# Nanobody replacements at the surface of a MIP18 family-like domain

The target is a bacterial MIP18 family-like domain-containing protein.

Target sequence: MFGFKKKQDSELLKEAIINALRGVYDPEIPVNIYDLGLIYDVSIDDNAHVLIQMTLTTPGCPVAQTFPGTVEQAVNQVEGVSDCTVELVWEPPWSQERMTEAARLELGIFY

Starting nanobody, numbered sequentially along the chain: EVQLVESGGGLVQAGGSLRLSCVASGIDFRRLVNAWYRQPPGNERDWVATIGIKKTRYADSVKGRFTVSRDNAKNTLYLQMNSLEPEDTATYYCWDILRQIWGQGTLVTVSS

Modelled complex:
């Protein structure tokens, strides 16, 4: 039981991180950042250091200077996470096609 | 096709007021999430304000002087600018966050 439990713990940690991200909301759009499609990658190394690559919807807004810290704080509160670093990336640029269908329905946007 | 058209810019003396409009066409615009930006002469485009579905945010330089509002019946967003200063001189742009499109801009000139 204990061997496969280690693999299960790694998958459970990533799921917990994703759930934490679903608790973080975009400052302008009332959708969590995961369903909005802002998260481009979640990587966890052997020491439970988490690297999140993400983007933002609003270029040049001062929120970009503080929002990565908000995301880092939310992920750092997940049990089993040693540290979290958020990298803002701008390629590919965000577009509404990155939203999940559930997010579009939640916003009432049926394009 | 969605288009954003700004209007209401012009020349105004310091201390004065203007109201800018941003009219959307081409879709049902009732759930618009928009931002206002401005580009002073010779400078980069700066964020001014965002009107979201539940929350409105302002740049520190305009808080208390500028107000964003929405008229869903007219598919129009407004930027009410009070206590204008020469530093507010810029071309003002409306921007649709969801569709990532810009309007053509409207020039505001504040004379001393």
């Amino acid at each position: 039981m204990f061997g496969f439990k280690k693999k299960q713990d790694s998958e459970l940690l990533k799921e917990a991180i994703i759930n934490a991200l679903r608790g973080v909301y975009d400052p302008e759009i009332p959708v969590n950042i995961y369903d909005l499609g802002l998260i481009y990658d979640v990587s966890i190394d052997d020491n439970a250091h988490v690297l999140i690559q993400m983007t933002l919807t609003t270029p040049g807004c001062p929120v970009a200077q503080t929002f990565p810290g908000t995301v880092e704080q939310a992920v750092n509160q997940v049990e089993g996470v040693s540290d979290c670093t958020v990298e803002l990336v701008w390629e590919p640029p965000w577009s509404q096609e990155r939203m999940t269908e559930a997010a579009r329905l939640e916003l009432g946007i049926f394009y | 096709e969605v288009q954003l058209v700004e209007s209401g810019g012009g020349l105004v003396q310091a201390g004065g007021s203007l109201r800018l409009s941003c009219v959307a066409s081409g879709i049902d615009f009732r759930r618009l999430v928009n931002a206002w930006y401005r580009q002073p002469p010779g400078n980069e485009r700066d964020w001014v304000a965002t009107i979201g579905i539940k929350k409105t945010r302002y740049a520190d330089s305009v808080k208390g002087r500028f107000t964003v509002s929405r008229d869903n019946a007219k598919n129009t967003l407004y930027l009410q600018m009070n206590s204008l200063e020469p530093e507010d001189t810029a071309t003002y742009y409306c921007w649709d966050i969801l569709r990532q499109i810009w309007g053509q801009g409207t020039l505001v000139t504040v004379s001393s």

Every structure and effect reported here is computed by a prediction model, not measured.

## CDR3 and accompanying sites in CDR1 and CDR2

R57H/W95Q/I97K is predicted to make a far worse binder than the starting nanobody. In the starting complex, binder Arg57 hydrogen-bonds to the backbone of target Pro27, binder Trp95 lies against target Thr57, Thr58 and Pro59, and binder Ile97 meets target Glu28 and Ile29. The variant cannot be placed reliably. Loss of hydrophobic surface from CDR3 may contribute, but no replacement is isolated. The starting sequence is retained.

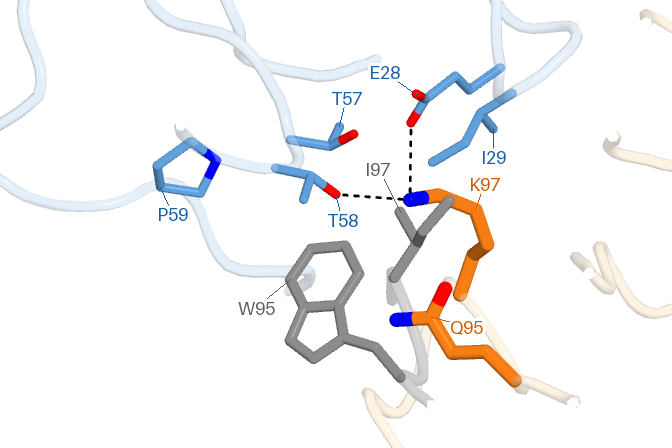
I97K and W95Q beside target Glu28, Ile29 and Thr57 to Pro59, with old side chains gray, new ones orange and target residues blue. Throughout, dashed lines are the polar contacts of just the one model drawn; the text counts only contacts that most of the models share.

If we introduce R31N/I97L, we see tighter predicted binding, and this becomes the best design so far. Binder Leu97 keeps the contact with target Ile29 and exchanges Glu28 for Thr57 and Trp94, while binder position 31 loses a marginal contact with target Leu107. Elsewhere, binder Leu32 gains target Leu107 and Ile109, and binder Leu98 gains target Gln96. Leucine, which branches farther from the backbone than isoleucine, may fit better here, although Asn31 could share the credit.

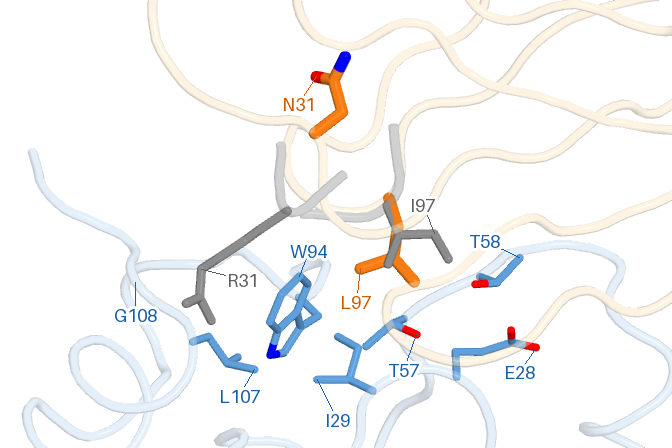
I97L and R31N with target Ile29, Thr57, Trp94 and Leu107.

Variant L32Y/L97Q shows a large loss in predicted affinity and is set aside. Binder Leu32 had rested against target Leu107 and Ile109, and binder Leu97 against target Ile29, Thr57 and Trp94. No dependable complex emerges, possibly because these largely nonpolar patches accommodate a bulky phenol or a polar amide poorly.

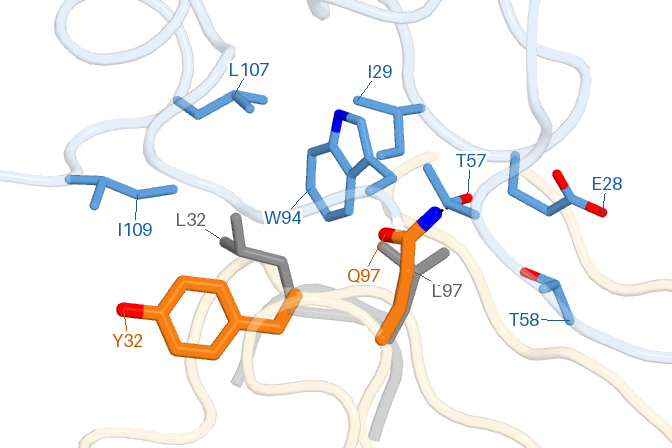
L97Q and L32Y with target Ile29, Trp94, Leu107 and Ile109.

T50P/L97Y is also expected to be a far worse binder, and its position on the target is unresolved. Binder Thr50 had only grazed target Glu28, but proline could distort the strand that carries it. Tyrosine may also be too large for the space that binder Leu97 fills beside target Ile29 and Trp94.

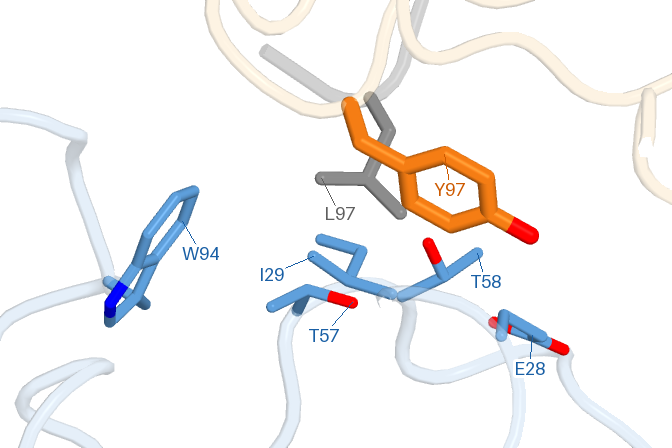
L97Y with target Ile29, Thr57 and Trp94.

If we introduce R57L alone, predicted binding is much looser, and the model finds no convincing arrangement of the two chains. Binder Arg57 has no persistent target contact in the best design so far, so the contacts do not explain the loss. Arginine is retained.

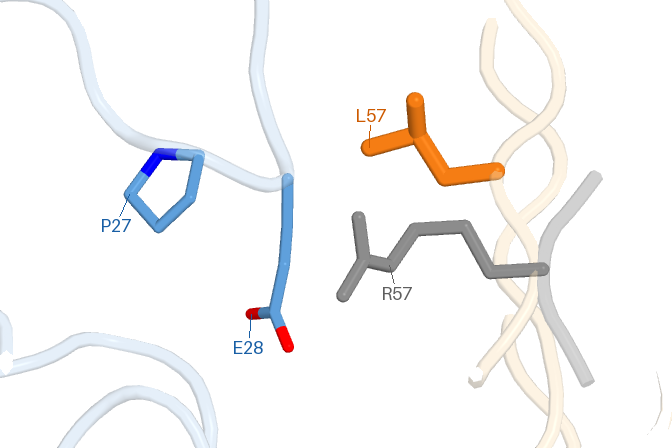
R57L with target Pro27 and Glu28.

## The CDR loops around target Pro30, Trp94 and Leu107

Variant G52A/I53G gains predicted affinity and is carried forward. Binder position 52, previously without a lasting contact, now sets a methyl group against target Leu107. Binder position 53 gives up target Pro30 and lightly brushes Leu107.

The nanobody also shifts on the target. Binder Val33 reaches target Leu107, while binder Leu32 leaves target Leu107 and Ile109. The binder's framework Tyr37 trades its hydrogen bond to the backbone of target Pro59 for one to target Glu28. The benefit may come from this reseating as a whole, and neither replacement can be credited alone.

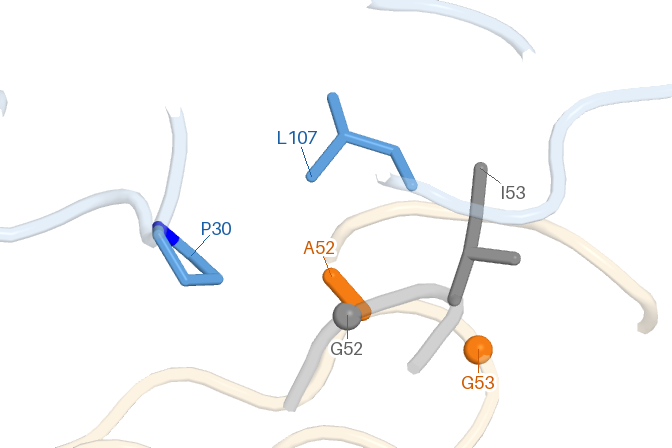
I53G and G52A with target Pro30 and Leu107, the old binder superposed on the new pose.

L97I/L98F is predicted to make a worse binder and is not kept. Binder Ile97 holds target Ile29 and Trp94 but loses Thr57. Binder Phe98 adds target Trp94 and Met99 to the Gln96 and Ile109 that leucine reached, yet lacks the backbone hydrogen bond to Gln96. Binder Trp95 gains a hydrogen bond to target Thr58, while binder Val33 loses target Leu107. The broader reach of the ring apparently does not offset the losses.

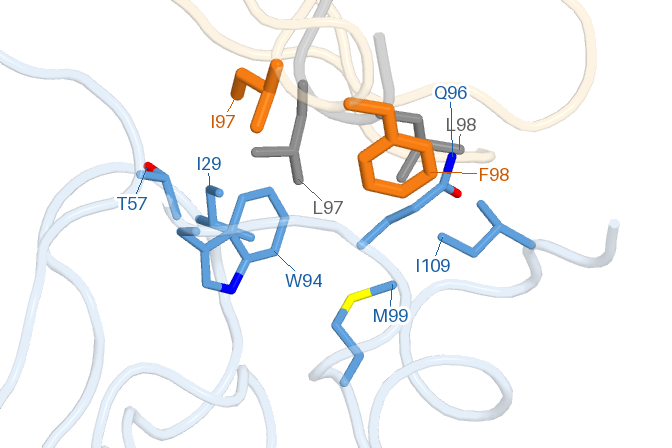
L98F and L97I with target Ile29, Trp94, Gln96, Met99 and Ile109.

If we introduce R57N/L98P, we see much looser predicted binding. In the shifted pose, binder Arg57 hydrogen-bonds to the target backbone at Asp26, Pro27 and Ile29, whereas asparagine bonds only at Glu28. Binder Pro98 still meets target Gln96 but loses both the hydrogen bond to it and the contact with target Ile109. Proline's rigid ring and missing backbone NH are plausible causes, though its effect is not separated from asparagine's.

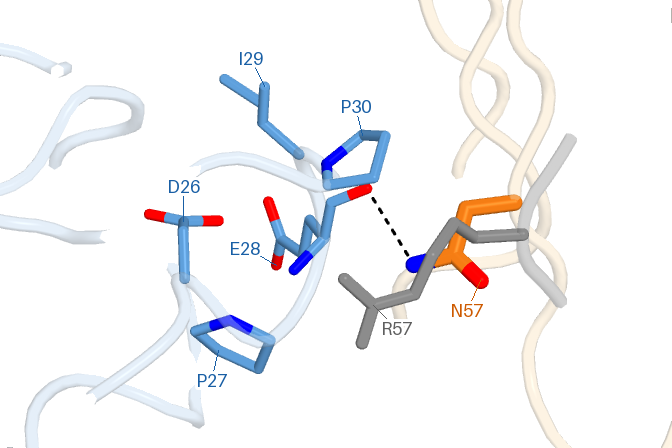
R57N with the target loop from Asp26 to Pro30.

Variant V33M/A52F suffers a large loss in computed affinity and has no reliable placement. Binder Val33 and Ala52 both adjoin target Leu107 in the best design so far, with Val33 also touching target Ile109. Enlarging both side chains probably overcrowds this closely fitted patch.

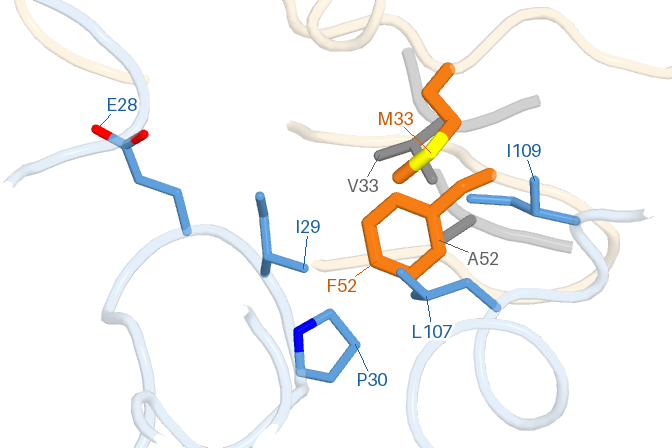
A52F and V33M with target Pro30, Leu107 and Ile109.

V33S/K55R is likewise predicted to be a far worse binder. Binder Ser33 keeps only a glancing contact with target Leu107 and none with Ile109. Binder Arg55 preserves lysine's salt bridge to target Glu106 and its contact with target Pro30, but its hydrogen bond moves from the backbone of Glu106 to that of Pro30. Either the reduced nonpolar contact or the redirected bond could matter.

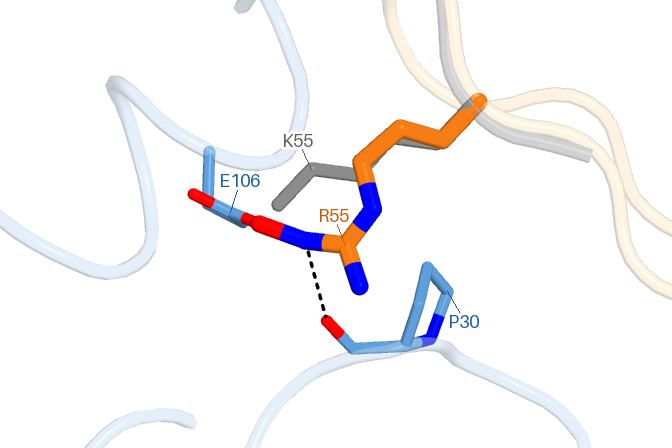
K55R with target Pro30 and Glu106.

## CDR2 and the target loop around Glu28

If we introduce K54D, predicted binding holds about steady. Neither lysine nor aspartate at binder position 54 engages the target consistently, which may explain why a charge reversal is tolerated. Binder Arg57 loses its hydrogen bond to the backbone of target Pro27 without evident cost. The replacement is not adopted.

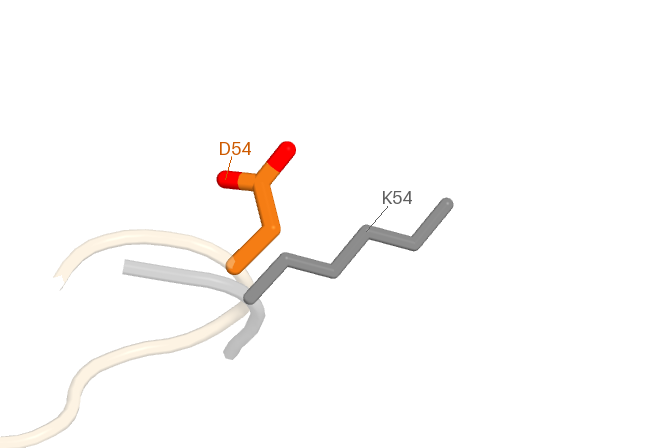
K54D, with no target residue near enough to be drawn.

Variant R57K shows essentially no change in predicted affinity, and arginine stays. Binder Lys57 still hydrogen-bonds to the target backbone at Asp26 and Pro27, but gives up the bond to Ile29 and the packing against Pro27 and Pro30. Arginine's fuller network therefore seems dispensable.

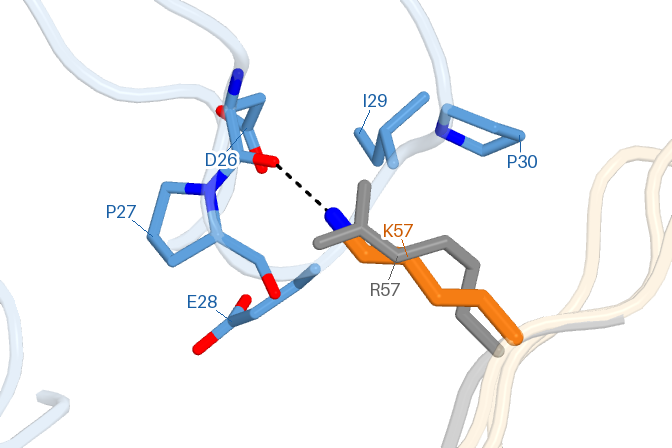
R57K with target Asp26 to Pro30.

T50R/W95T is expected to make a far worse binder, and no trustworthy complex is obtained. Binder Thr50 had hydrogen-bonded to the backbone of target Glu28, and binder Trp95 had covered target Thr57 and Thr58. Arginine may be too long for the first site and threonine too small for the second, but their effects cannot be separated.

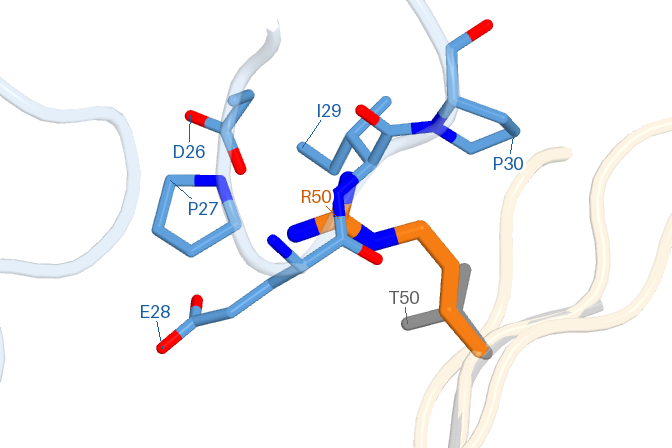
T50R with target Asp26 to Pro30, the variant superposed on the earlier design's pose.

## CDR3 against target Thr57, Trp94 and Gln96

If we introduce L97I/Q100R, modelled binding is much looser. Binder Ile97 again loses target Thr57. Binder Arg100 keeps glutamine's hydrogen bond to the backbone of that threonine, but leans on target Pro59 in place of Trp94. As in the earlier design containing L97I, binder Trp95 gains a hydrogen bond to target Thr58 and binder Val33 loses target Leu107. The recurrence suggests that isoleucine seats the loop less well, although neither design tests it alone.

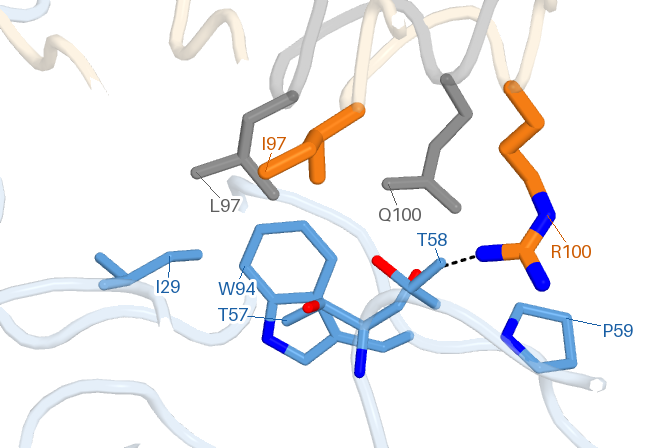
L97I and Q100R with target Ile29, Thr57, Pro59 and Trp94.

Variant L98S shows a large loss in predicted affinity. Binder Leu98 lies against target Gln96 and Ile109 and hydrogen-bonds to Gln96 through its own backbone, whereas serine scarcely reaches Gln96. Farther away, binder Tyr37 loses target Cys61, and binder Lys55 loses its bond to the backbone of target Glu106. This single replacement suggests that leucine's nonpolar bulk helps to steady the wider interface.

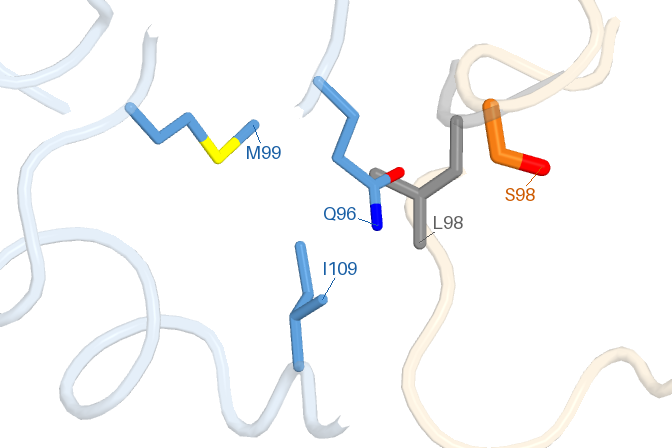
L98S with target Gln96, Met99 and Ile109.

## CDR2 and the rim of the interface

R57T is predicted to be a roughly neutral change and is not adopted. Binder Thr57 rests against target Pro30 but makes none of arginine's hydrogen bonds to the target backbone at Asp26, Pro27 and Ile29. In this pose those bonds seem to bring little net benefit, perhaps because forming them strips water from a charged group.

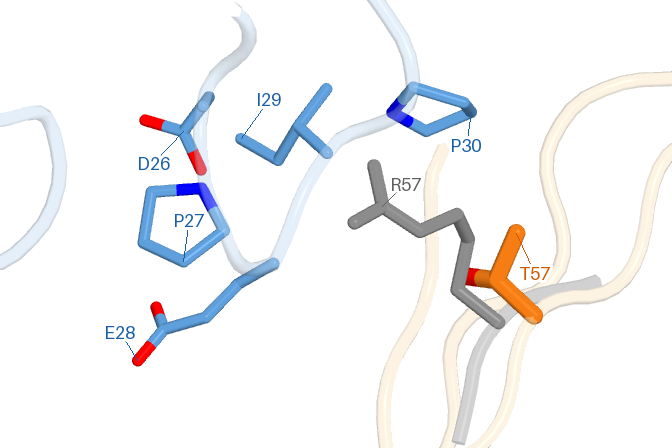
R57T with target Asp26 to Pro30.

If we introduce T50S/G53R, predicted binding is looser, and the design is set aside. Binder Ser50 preserves the hydrogen bond to the backbone of target Glu28. Binder Arg53 reaches target Gly108 and Phe110, where glycine had only skimmed Leu107, but binder Lys55 loses its bond to the backbone of target Glu106. The long side chain may displace CDR2, or threonine's methyl group may be missed.

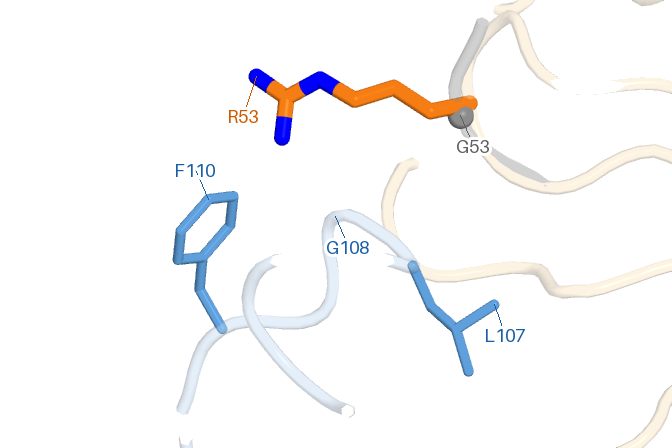
G53R with target Leu107, Gly108 and Phe110.

Variant R57L gains predicted affinity and becomes the best design so far. Binder Leu57 exchanges arginine's hydrogen bonds for packing along target Glu28, Ile29 and Pro30, a stretch whose hydrocarbon surface plausibly suits leucine. The same replacement fared far worse before G52A/I53G, so its value appears to depend on the shifted pose.

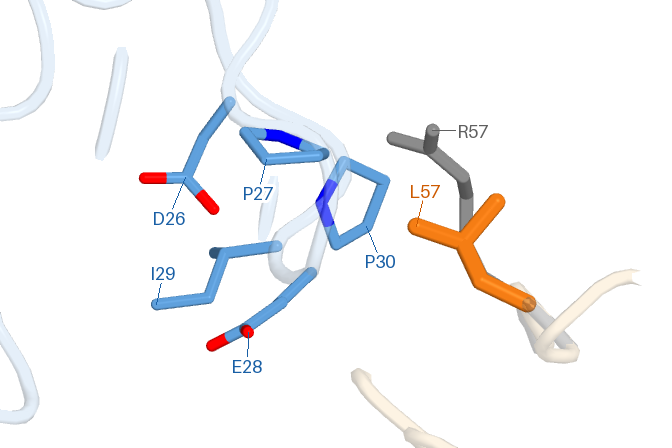
R57L with target Asp26 to Pro30.

R30E/L32S/R99E is predicted to make a better binder and is kept. Binder Glu30 just grazes target Gly108, where arginine had no lasting contact, and binder positions 32 and 99 have no persistent partner before or after. Binder Tyr37 loses its hydrogen bond and packing with target Thr58. These contacts do not explain the gain, which might reflect the lower net charge or altered loop conformations.

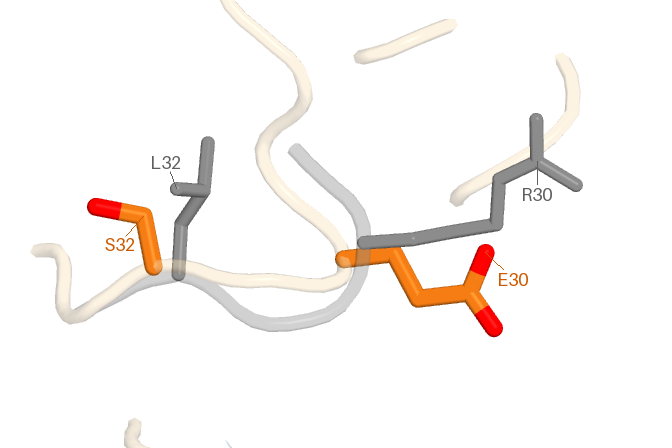
R30E and L32S, with no target residue near enough to be drawn.

## The interface as a whole

The best design overall carries R30E/R31N/L32S/G52A/I53G/R57L/I97L/R99E. It is predicted to bind far better than the starting nanobody, and its interface is modelled with confidence.

Final sequence: EVQLVESGGGLVQAGGSLRLSCVASGIDFENSVNAWYRQPPGNERDWVATIAGKKTLYADSVKGRFTVSRDNAKNTLYLQMNSLEPEDTATYYCWDLLEQIWGQGTLVTVSS

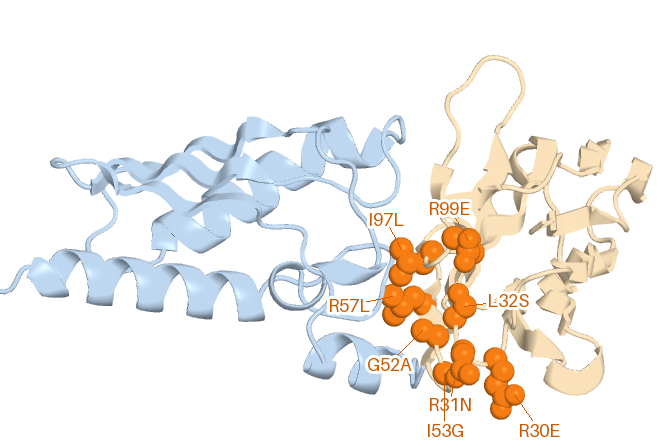
The whole final complex, with the target pale blue, the binder pale orange and side chains that differ from the start as orange spheres.

The predictions favor a nonpolar core in CDR3. Binder Leu97 fits against target Ile29, Thr57 and Trp94, binder Leu98 against target Gln96 and Ile109, and binder Trp95 against target Thr58. Around target Leu107 they favor compact binder residues: Val33, Ala52 and Gly53, the last forming a backbone-to-backbone hydrogen bond. With CDR2 seated this way, leucine is preferred at binder position 57, along target Glu28 to Pro30.

Polar contacts surround this core. Binder Tyr37 and Thr50 hydrogen-bond to target Glu28, which also lies against binder Trp47. Binder Lys55 forms a salt bridge with target Glu106, and binder Gln100 bonds to the backbone of target Thr57. Acidic side chains are tolerated at the peripheral binder positions 30, 54 and 99.

The clearest replacement to avoid in this pose is serine at binder position 98. On the less direct evidence of combined replacements, the predictions also disfavor polar, aromatic or β-branched side chains at binder position 97, proline at 50 or 98, loss of Trp95, and added bulk at 33, 50, 52 or 53.